A binder at this site on the DUF493 family protein from Apibacter muscae faces a mixed chemical problem. Helices, strands and loops present hydrophobic side chains alongside lysines, an arginine and polar backbone groups. Covering the hydrophobic surface is favorable, but any polar group buried in the process needs a partner to replace the water it loses.

Target sequence: MSNNEINSKDINNKNSEEFYDKLKIQLDESNTLPGKYMFKFIVPTESSKIAKIQKIFEFASPTFSMRDSKNNKYTSISVNIYAVDSTSIINYYKEVSLIEGVMML

Starting nanobody (VHH) sequence: QVQLQESGGGLVQAGESLRLSCAASGGTFDIRAMGWFRQAPGKEREFVASIGVIDGSTYAMDFVKGRFTISRDNSKNTLYLQMNSLKPEDTAVYYCAALNMQSERLDRSGYAYWGQGTQVTVSS

Predicted structure:
């Protein structure tokens, strides 16, 4: 969550879908899948939000790497998986996007 | 190579507004987030706000306290910082920066690409 900023997550759903469409095309054209893929997320440092990310990826054989900010307000989470196709990657982004306060990188 | 060019800085009186712009060009698909930093004379460069490329999510520091709004125009690869209710303490060089795909941090050390900066001066 932004601290005193009421500038909530600037959700332009049309722009997000356009980005996912472009990402899917790039992933398919890269010929890197099936293969390793790294997600990076930033969340407020709350055990519930971290647990939601862990749950989303629980069956993907994930490797997590986490780092708290200097003031412990935010946690950076890297998730490495073996992704079978671009559709699975997009679906993970969409699932994580439902977590309030998440920033997806 | 990603190139970032800031504009919109200037001299204003306290209480006024400015809108900063940052145009991104080059291999911009490598960018995961864009953000603003500022550096007052004799101080370290400090994070102001950032926006994620995938979902437009934003993160801003407490010291801007509802006065600054970050936004991005995806069609133009342009980042904005709307600065309202400006104070003399906001006087600084403002830098646009971009976080690339390999970055593991959100602080200054994680941003790989930087603009040359634009001066904002707020007189009382």
């Amino acid at each position: 969550m932004s601290n005193n900023e009421i500038n909530s997550k600037d959700i332009n759903n049309k722009n997000s879908e356009e980005f996912y469409d472009k990402l899917k095309i790039q992933l398919d054209e890269s010929n890197t899948l099936p293969g390793k893929y790294m997600f990076k997320f930033i969340v407020p440092t709350e055990s519930s939000k971290i647990a939601k990310i862990q749950k989303i990826f629980e069956f993907a054989s994930p490797t997590f790497s986490m780092r708290d900010s200097k003031n412990n307000k935010y946690t950076s989470i890297s998730v490495n998986i073996y992704a079978v196709d671009s559709t699975s990657i997009i679906n993970y982004y969409k699932e994580v996007s439902l977590i309030e306060g998440v920033m997806m990188l | 190579q990603v190139q970032l060019q800031e504009s919109g800085g200037g001299l204003v009186q306290a209480g006024e507004s400015l809108r900063l712009s940052c145009a991104a060009s080059g291999g911009t698909f490598d960018i995961r987030a864009m953000g603003w930093f500022r550096q007052a004379p004799g101080k370290e460069r400090e994070f102001v706000a950032s926006i994620g490329v995938i979902d437009g999510s934003t993160y801003a520091m407490d010291f801007v306290k509802g006065r600054f709004t970050i936004s991005r125009d995806n069609s133009k690869n342009t980042l904005y910082l709307q600065m309202n209710s400006l104070k003399p303490e906001d006087t600084a060089v403002y830098y646009c920066a971009a976080l690339n795909m390999q970055s593991e941090r959100l602080d200054r050390s994680g941003y790989a690409y930087w603009g040359q900066g634009t001066q904002v001066t707020v007189s009382s």

Every structure and every judgment of binding here came from a computed prediction of the interface, with nothing measured. Residues are numbered sequentially along each chain rather than by an antibody scheme. Each substitution was made in the binder, on the best design so far.

## Design 1: Asp55→Asn

The predicted consequence of Asp55→Asn was greatly strengthened binding. The starting nanobody could not be placed reliably on the target, whereas Asn55, in CDR2, hydrogen-bonded to the backbone of target Val102 and lay against target Met104. An amide can donate a hydrogen bond and costs less to bury than a carboxylate, which may explain the gain. Asn55 was carried forward.

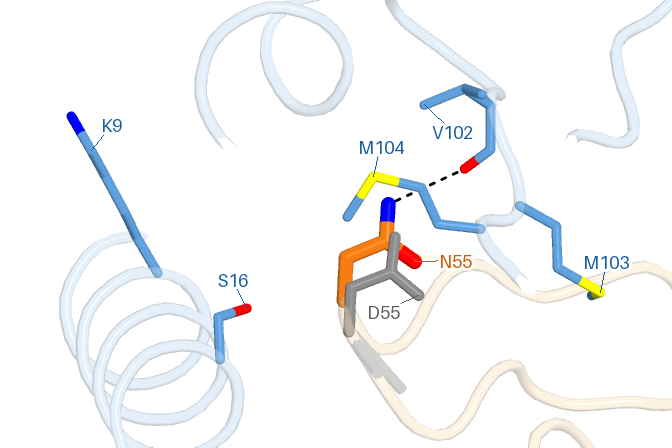
Asp55→Asn, with the old side chain in gray, the new one in orange and target residues, including Val102 and Met104, in blue. In every panel, a dashed line is a polar contact in that particular model; the discussion ignores those that don't recur across predictions.

## Design 2: Ile54→Lys

With Ile54→Lys installed, the nanobody was predicted to be a far inferior binder. Ile54, in CDR2, had nestled against target Phe19, Met104 and Leu105, with its backbone hydrogen-bonded to target Ser16. The lysine variant had no dependable binding mode, probably because a charge suits this hydrophobic patch poorly. Ile54 stayed.

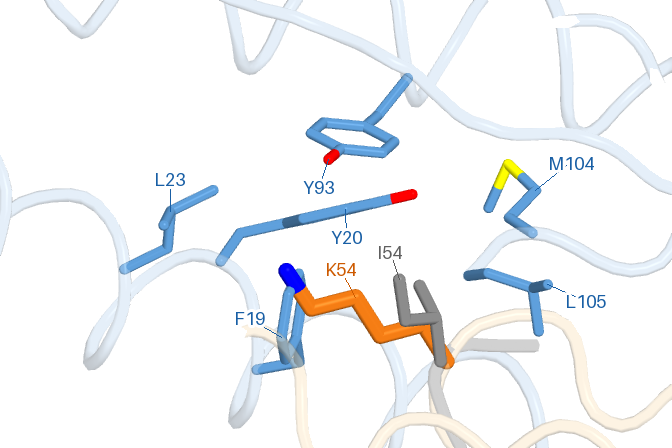
Ile54→Lys laid onto the earlier design's pose, with target Phe19, Met104 and Leu105 among the residues shown.

## Design 3: Ser50→Gln

On this prediction, Ser50→Gln would make binding much weaker. Ser50, in CDR2, had only grazed target Met103, and with glutamine the complex could no longer be modelled with confidence. There may have been no room for a longer polar side chain. Serine was retained.

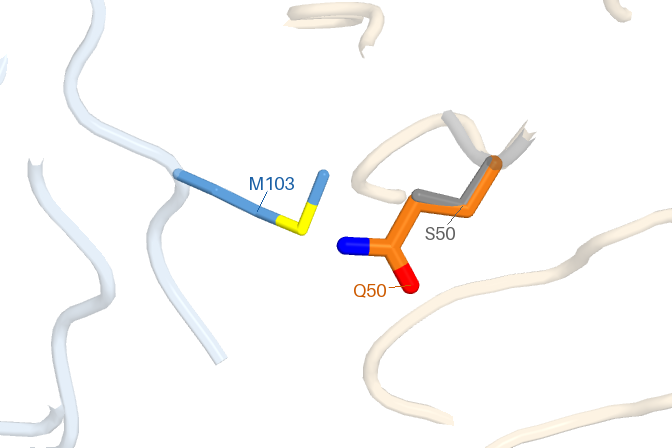
Ser50→Gln laid onto the earlier design's pose, beside target Met103.

## Design 4: Asp107→Glu

The Asp107→Glu variant was expected to bind more tightly than the best design so far. Asp107, in CDR3, had made no lasting contact, but glutamate formed a salt bridge with target Arg67 and a hydrogen bond to the backbone of target Lys70. The extra methylene apparently brought the same charge within reach. Elsewhere, binder Tyr59 gained contact with target Ile42, while binder Ser103 lost a backbone hydrogen bond to target Lys40. Glu107 was carried forward.

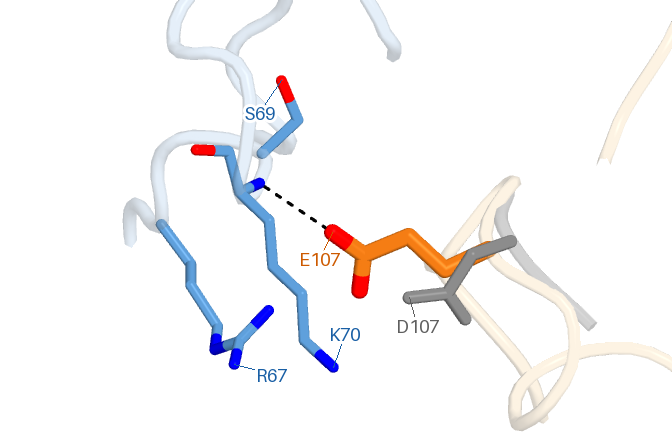
Asp107→Glu with target Arg67, Ser69 and Lys70.

## Design 5: Tyr59→Arg

The computed effect of Tyr59→Arg on affinity was detrimental. Tyr59, in CDR2, had hydrogen-bonded to the backbone of target Ile42 and Gly101 and rested against target Ile42, Tyr74 and Met103. Arginine kept only the Tyr74 contact. A flexible, charged chain seemed a poor replacement for a ring that both covers hydrophobic surface and positions a hydroxyl. Tyr59 stayed.

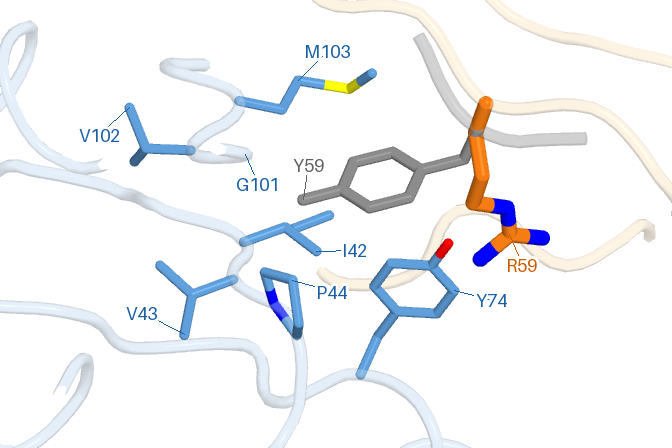
Tyr59→Arg with target residues including Ile42, Tyr74, Gly101 and Met103.

## Design 6: Arg32→Trp

Arg32→Trp gave a far worse predicted binder. Despite its charge, Arg32 in CDR1 had leaned on the hydrophobic target residues Phe19 and Leu105. Tryptophan left no trustworthy pose, perhaps because its rigid rings could not fit where a slender chain had. The substitution was dropped.

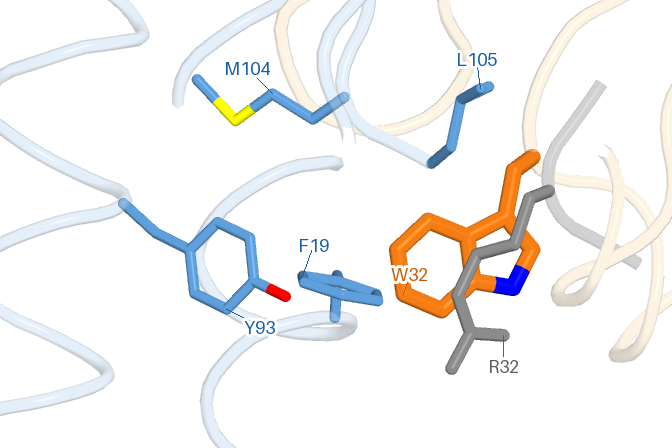
Arg32→Trp with target Phe19, Tyr93, Met104 and Leu105.

## Design 7: Ile54→Leu

Ile54→Leu resulted in sharply weakened binding in the prediction. Leucine still touched target Phe19, Met104 and Leu105, but the backbone hydrogen bonding to target Ser16 disappeared. In CDR1, Phe29 lost contact with target Phe19 and Gln26, and Arg32 with target Phe19. Because the isomers are similarly hydrophobic, isoleucine's branching close to the backbone probably helped seat both loops. Ile54 was retained.

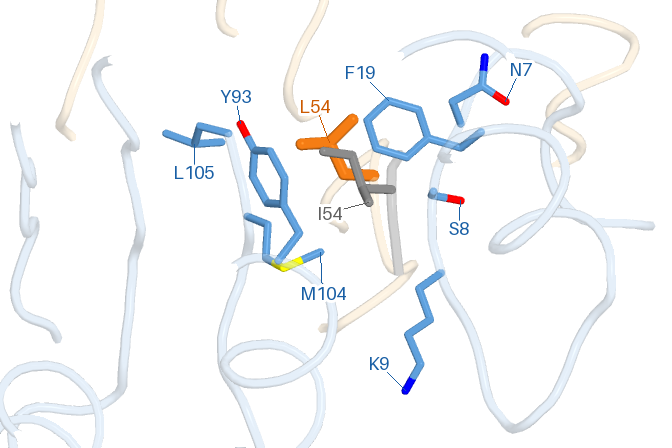
Ile54→Leu with target residues including Phe19, Met104 and Leu105.

## Design 8: Glu104→Asp

With Glu104→Asp in place, the nanobody was modelled as a superior binder. This CDR3 residue kept its backbone hydrogen bond to target Ser76 and traded a hydrogen bond to target Ser78 for a salt bridge with target Arg67 and packing against Ser76. Binder Tyr59 lost its hydrogen bond to target Ile42. Either the salt bridge or an easier fit for the shorter side chain could have helped, and this design alone could not separate them. Asp104 was carried forward.

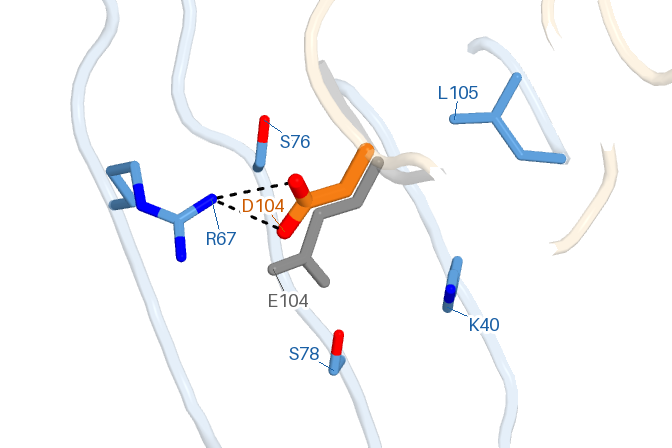
Glu104→Asp with target residues including Arg67, Ser76 and Ser78.

## Design 9: Arg32→Leu

As modelled, Arg32→Leu would make binding far weaker. Arginine had lain against target Phe19 and Leu105, but the leucine variant found no convincing placement. Together with the tryptophan result, this suggested that hydrophobicity was not enough, and that arginine's length, flexibility or charged tip mattered. Arg32 stayed.

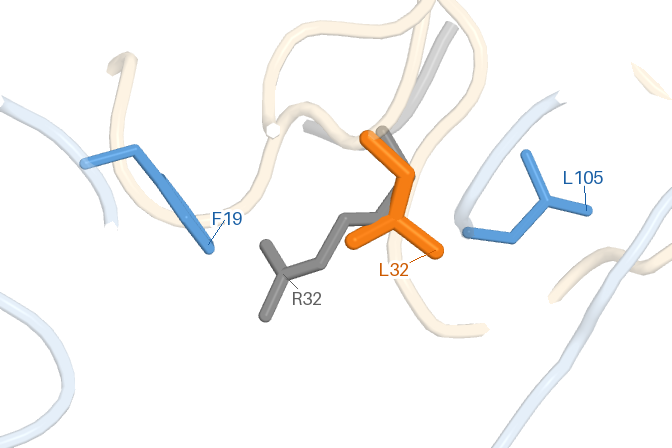
Arg32→Leu with target Phe19 and Leu105.

## Design 10: Arg105→Thr

The Arg105→Thr variant was predicted to bind about as tightly as the best design so far. Binder Arg105, in CDR3, had pressed against target Arg67, bringing like charges together. Threonine instead hydrogen-bonded to target Tyr74, while binder Asp104 lost its packing against target Ser76. Relief of repulsion may have been offset by the lost packing. The substitution was not kept.

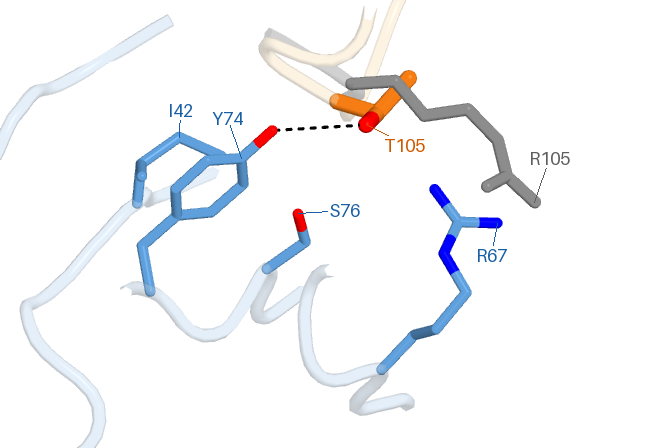
Arg105→Thr with target Ile42, Arg67, Tyr74 and Ser76.

## Design 11: Ser57→Thr

The expected effect of Ser57→Thr on affinity was beneficial. Ser57, in CDR2, had hydrogen-bonded to the backbone of target Val102 and touched target Met103. Threonine preserved both interactions and also packed against target Gly101 and Val102, although binder Leu106 lost a backbone hydrogen bond to target Tyr74. The added methyl probably filled space along the target loop while the hydroxyl kept its role. Thr57 was carried forward.

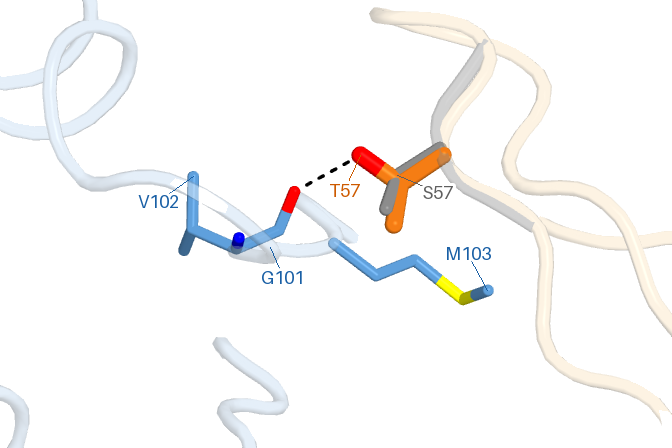
Ser57→Thr with target Gly101, Val102 and Met103.

## Design 12: Gln102→Glu

Gln102→Glu brought essentially no change in predicted binding. Both residues at this CDR3 position hydrogen-bonded to target Lys40 through their backbone. The new carboxylate formed no salt bridge with that lysine, which may be why it added nothing. Gln102 stayed.

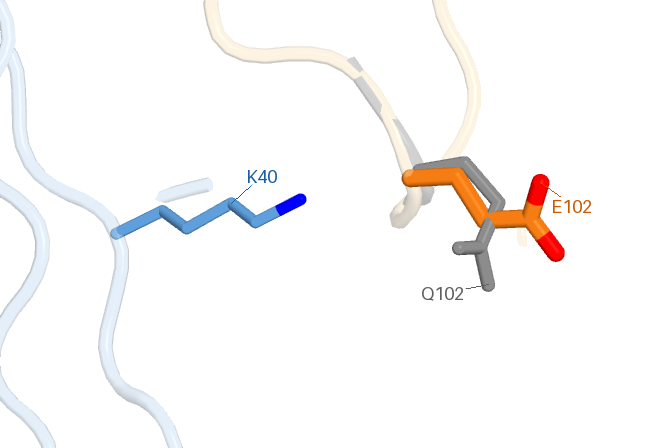
Gln102→Glu with target Lys40.

## Design 13: Arg108→Glu

Arg108→Glu roughly preserved computed binding. Neither residue at this CDR3 position engaged the target consistently, so even a charge reversal presumably had little to act on. Arg108 was retained.

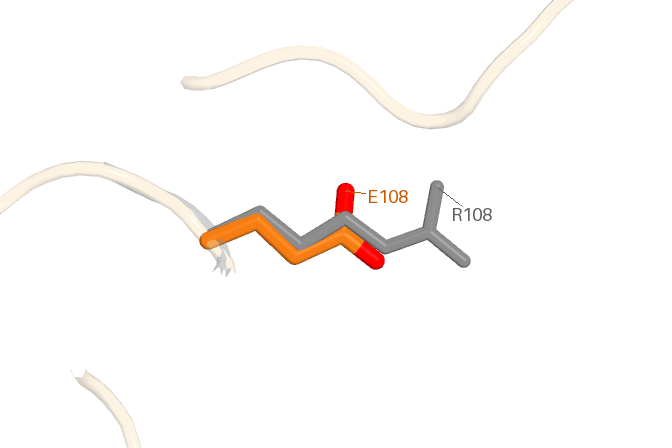
Arg108→Glu, with no target residue near enough to be drawn.

## Design 14: Gln102→Asp

With Gln102→Asp installed, the nanobody was predicted to be a roughly equivalent binder. The backbone hydrogen bond to target Lys40 persisted, as it had with glutamate, suggesting that this position worked through its main chain. The substitution was not kept.

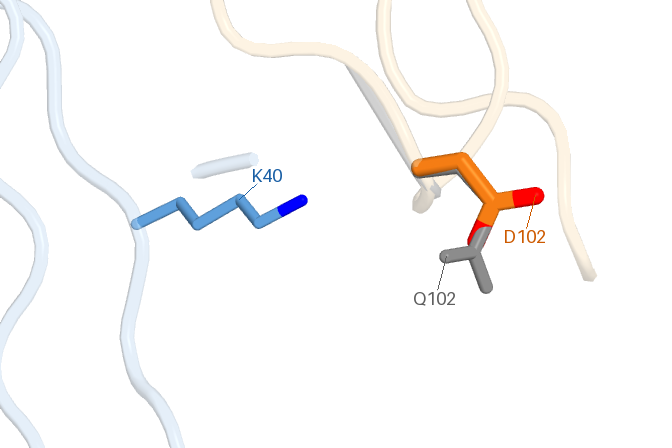
Gln102→Asp with target Lys40.

## Design 15: Arg105→Gly

On this prediction, Arg105→Gly would leave binding much the same. Glycine gave up the close approach to target Arg67 and merely brushed it and target Ile42, Tyr74 and Ser76. Binder Asp104 again lost its packing against Ser76. Hydrogen bonds appeared from binder Asn74 to target Glu18, and from the backbones of binder Ser103 and Leu106 to target Lys40 and Tyr74, respectively. The arginine side chain thus seemed dispensable, but it stayed.

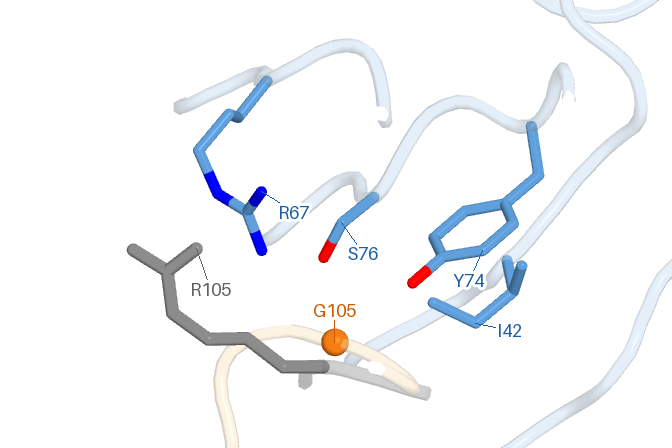
Arg105→Gly with target Ile42, Arg67, Tyr74 and Ser76.

## Design 16: Asp104→Ala

The Asp104→Ala variant was expected to bind about as tightly as the best design so far. In that design, Asp104 no longer showed a salt bridge, but touched target Ser76 and made backbone hydrogen bonds to target Arg67 and Ser76. Alanine kept the bond to Ser76 and contacted target Lys40, while binder Glu107 gained contact with target Ser69. This suggested that the earlier gain over glutamate owed more to size than to charge pairing. Asp104 was retained.

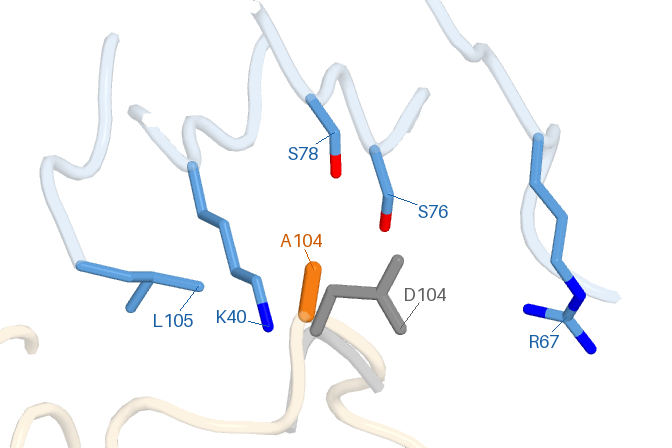
Asp104→Ala with target residues including Lys40, Arg67 and Ser76.

## Design 17: Ala33→Gln

The modelled effect of Ala33→Gln on affinity was strongly detrimental. Ala33, in CDR1, had scarcely reached target Met103 and Leu105, and glutamine packed against both. However, binder Leu106 lost contact with target Met103, and target Arg67 lost both its hydrogen bond with the backbone of binder Asp104 and its packing with binder Arg105. The larger side chain probably crowded CDR3 out of position. Ala33 stayed.

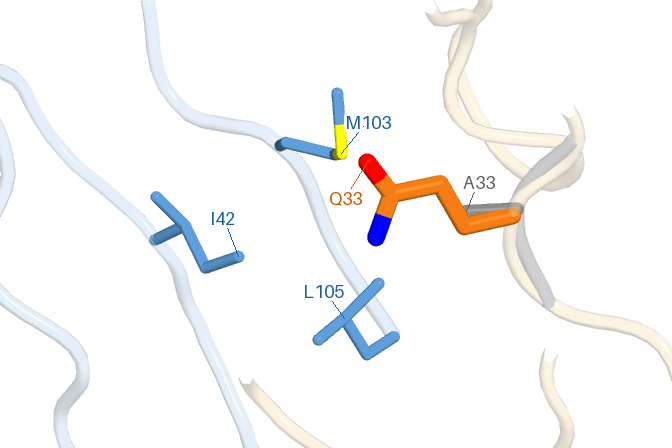
Ala33→Gln with target Ile42, Met103 and Leu105.

## Design 18: Asp104→Gly

Asp104→Gly produced no appreciable change in predicted binding. Glycine kept only the backbone hydrogen bond to target Ser76, and binder Met101 and Gln102 lost theirs to target Lys40. The contacts did not explain why these losses cost so little, but the result agreed with alanine in suggesting that no charge was needed here. The substitution was not kept.

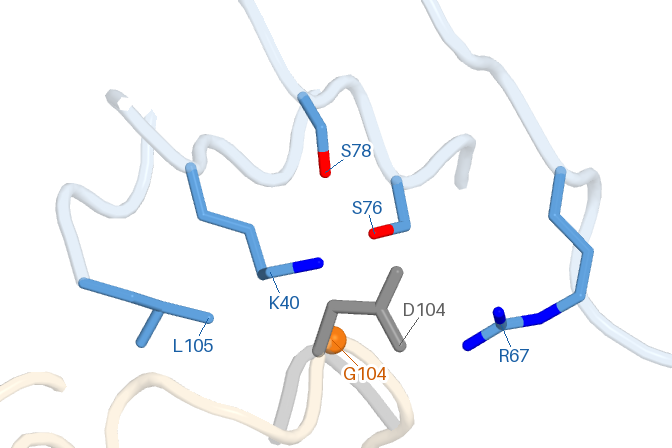
Asp104→Gly with target residues including Lys40, Arg67 and Ser76.

## The best design

The best design overall combined Asp55→Asn, Ser57→Thr, Glu104→Asp and Asp107→Glu. It had a confidently modelled interface and was predicted to bind far better than the starting nanobody.

Final sequence: QVQLQESGGGLVQAGESLRLSCAASGGTFDIRAMGWFRQAPGKEREFVASIGVINGTTYAMDFVKGRFTISRDNSKNTLYLQMNSLKPEDTAVYYCAALNMQSDRLERSGYAYWGQGTQVTVSS

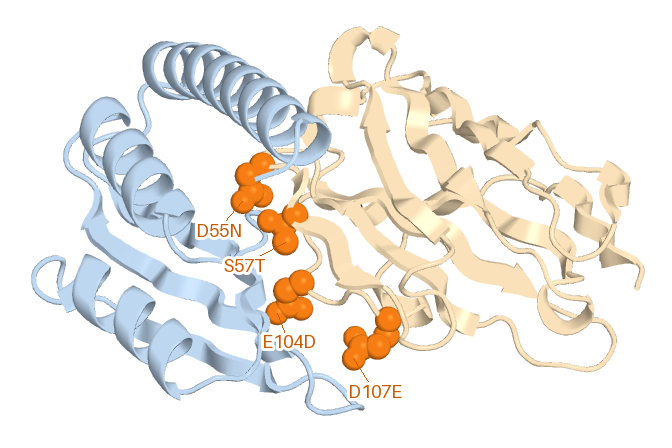
The whole final complex, with the target in pale blue, the binder in pale orange and the side chains that differ from the start as orange spheres.

## What this target wants

The predictions favored a closely fitted CDR2 along target Gly101 to Leu105. Binder Asn55, Thr57 and Tyr59 each paired packing with hydrogen bonding to the target backbone, a role suited to neutral side chains with a donor group. Around target Phe19 and Leu105, they favored isoleucine specifically at binder position 54 and arginine at 32, with binder Phe29 also lying against Phe19.

In CDR3, the predictions favored glutamate at 107, long enough to reach target Arg67, and a residue smaller than glutamate at 104. Binder Leu99 and Leu106 added hydrophobic contact, and framework Asp62 formed a salt bridge with target Lys73, though none of these was varied. Binder positions 102, 105 and 108 tolerated the substitutions tried without benefiting from them.

The predictions argued against enlarging binder Ala33 or Ser50 to glutamine beside target Met103, placing lysine at 54, aspartate at 55 or arginine at 59, and assuming that any hydrophobic side chain would serve at 32 or 54.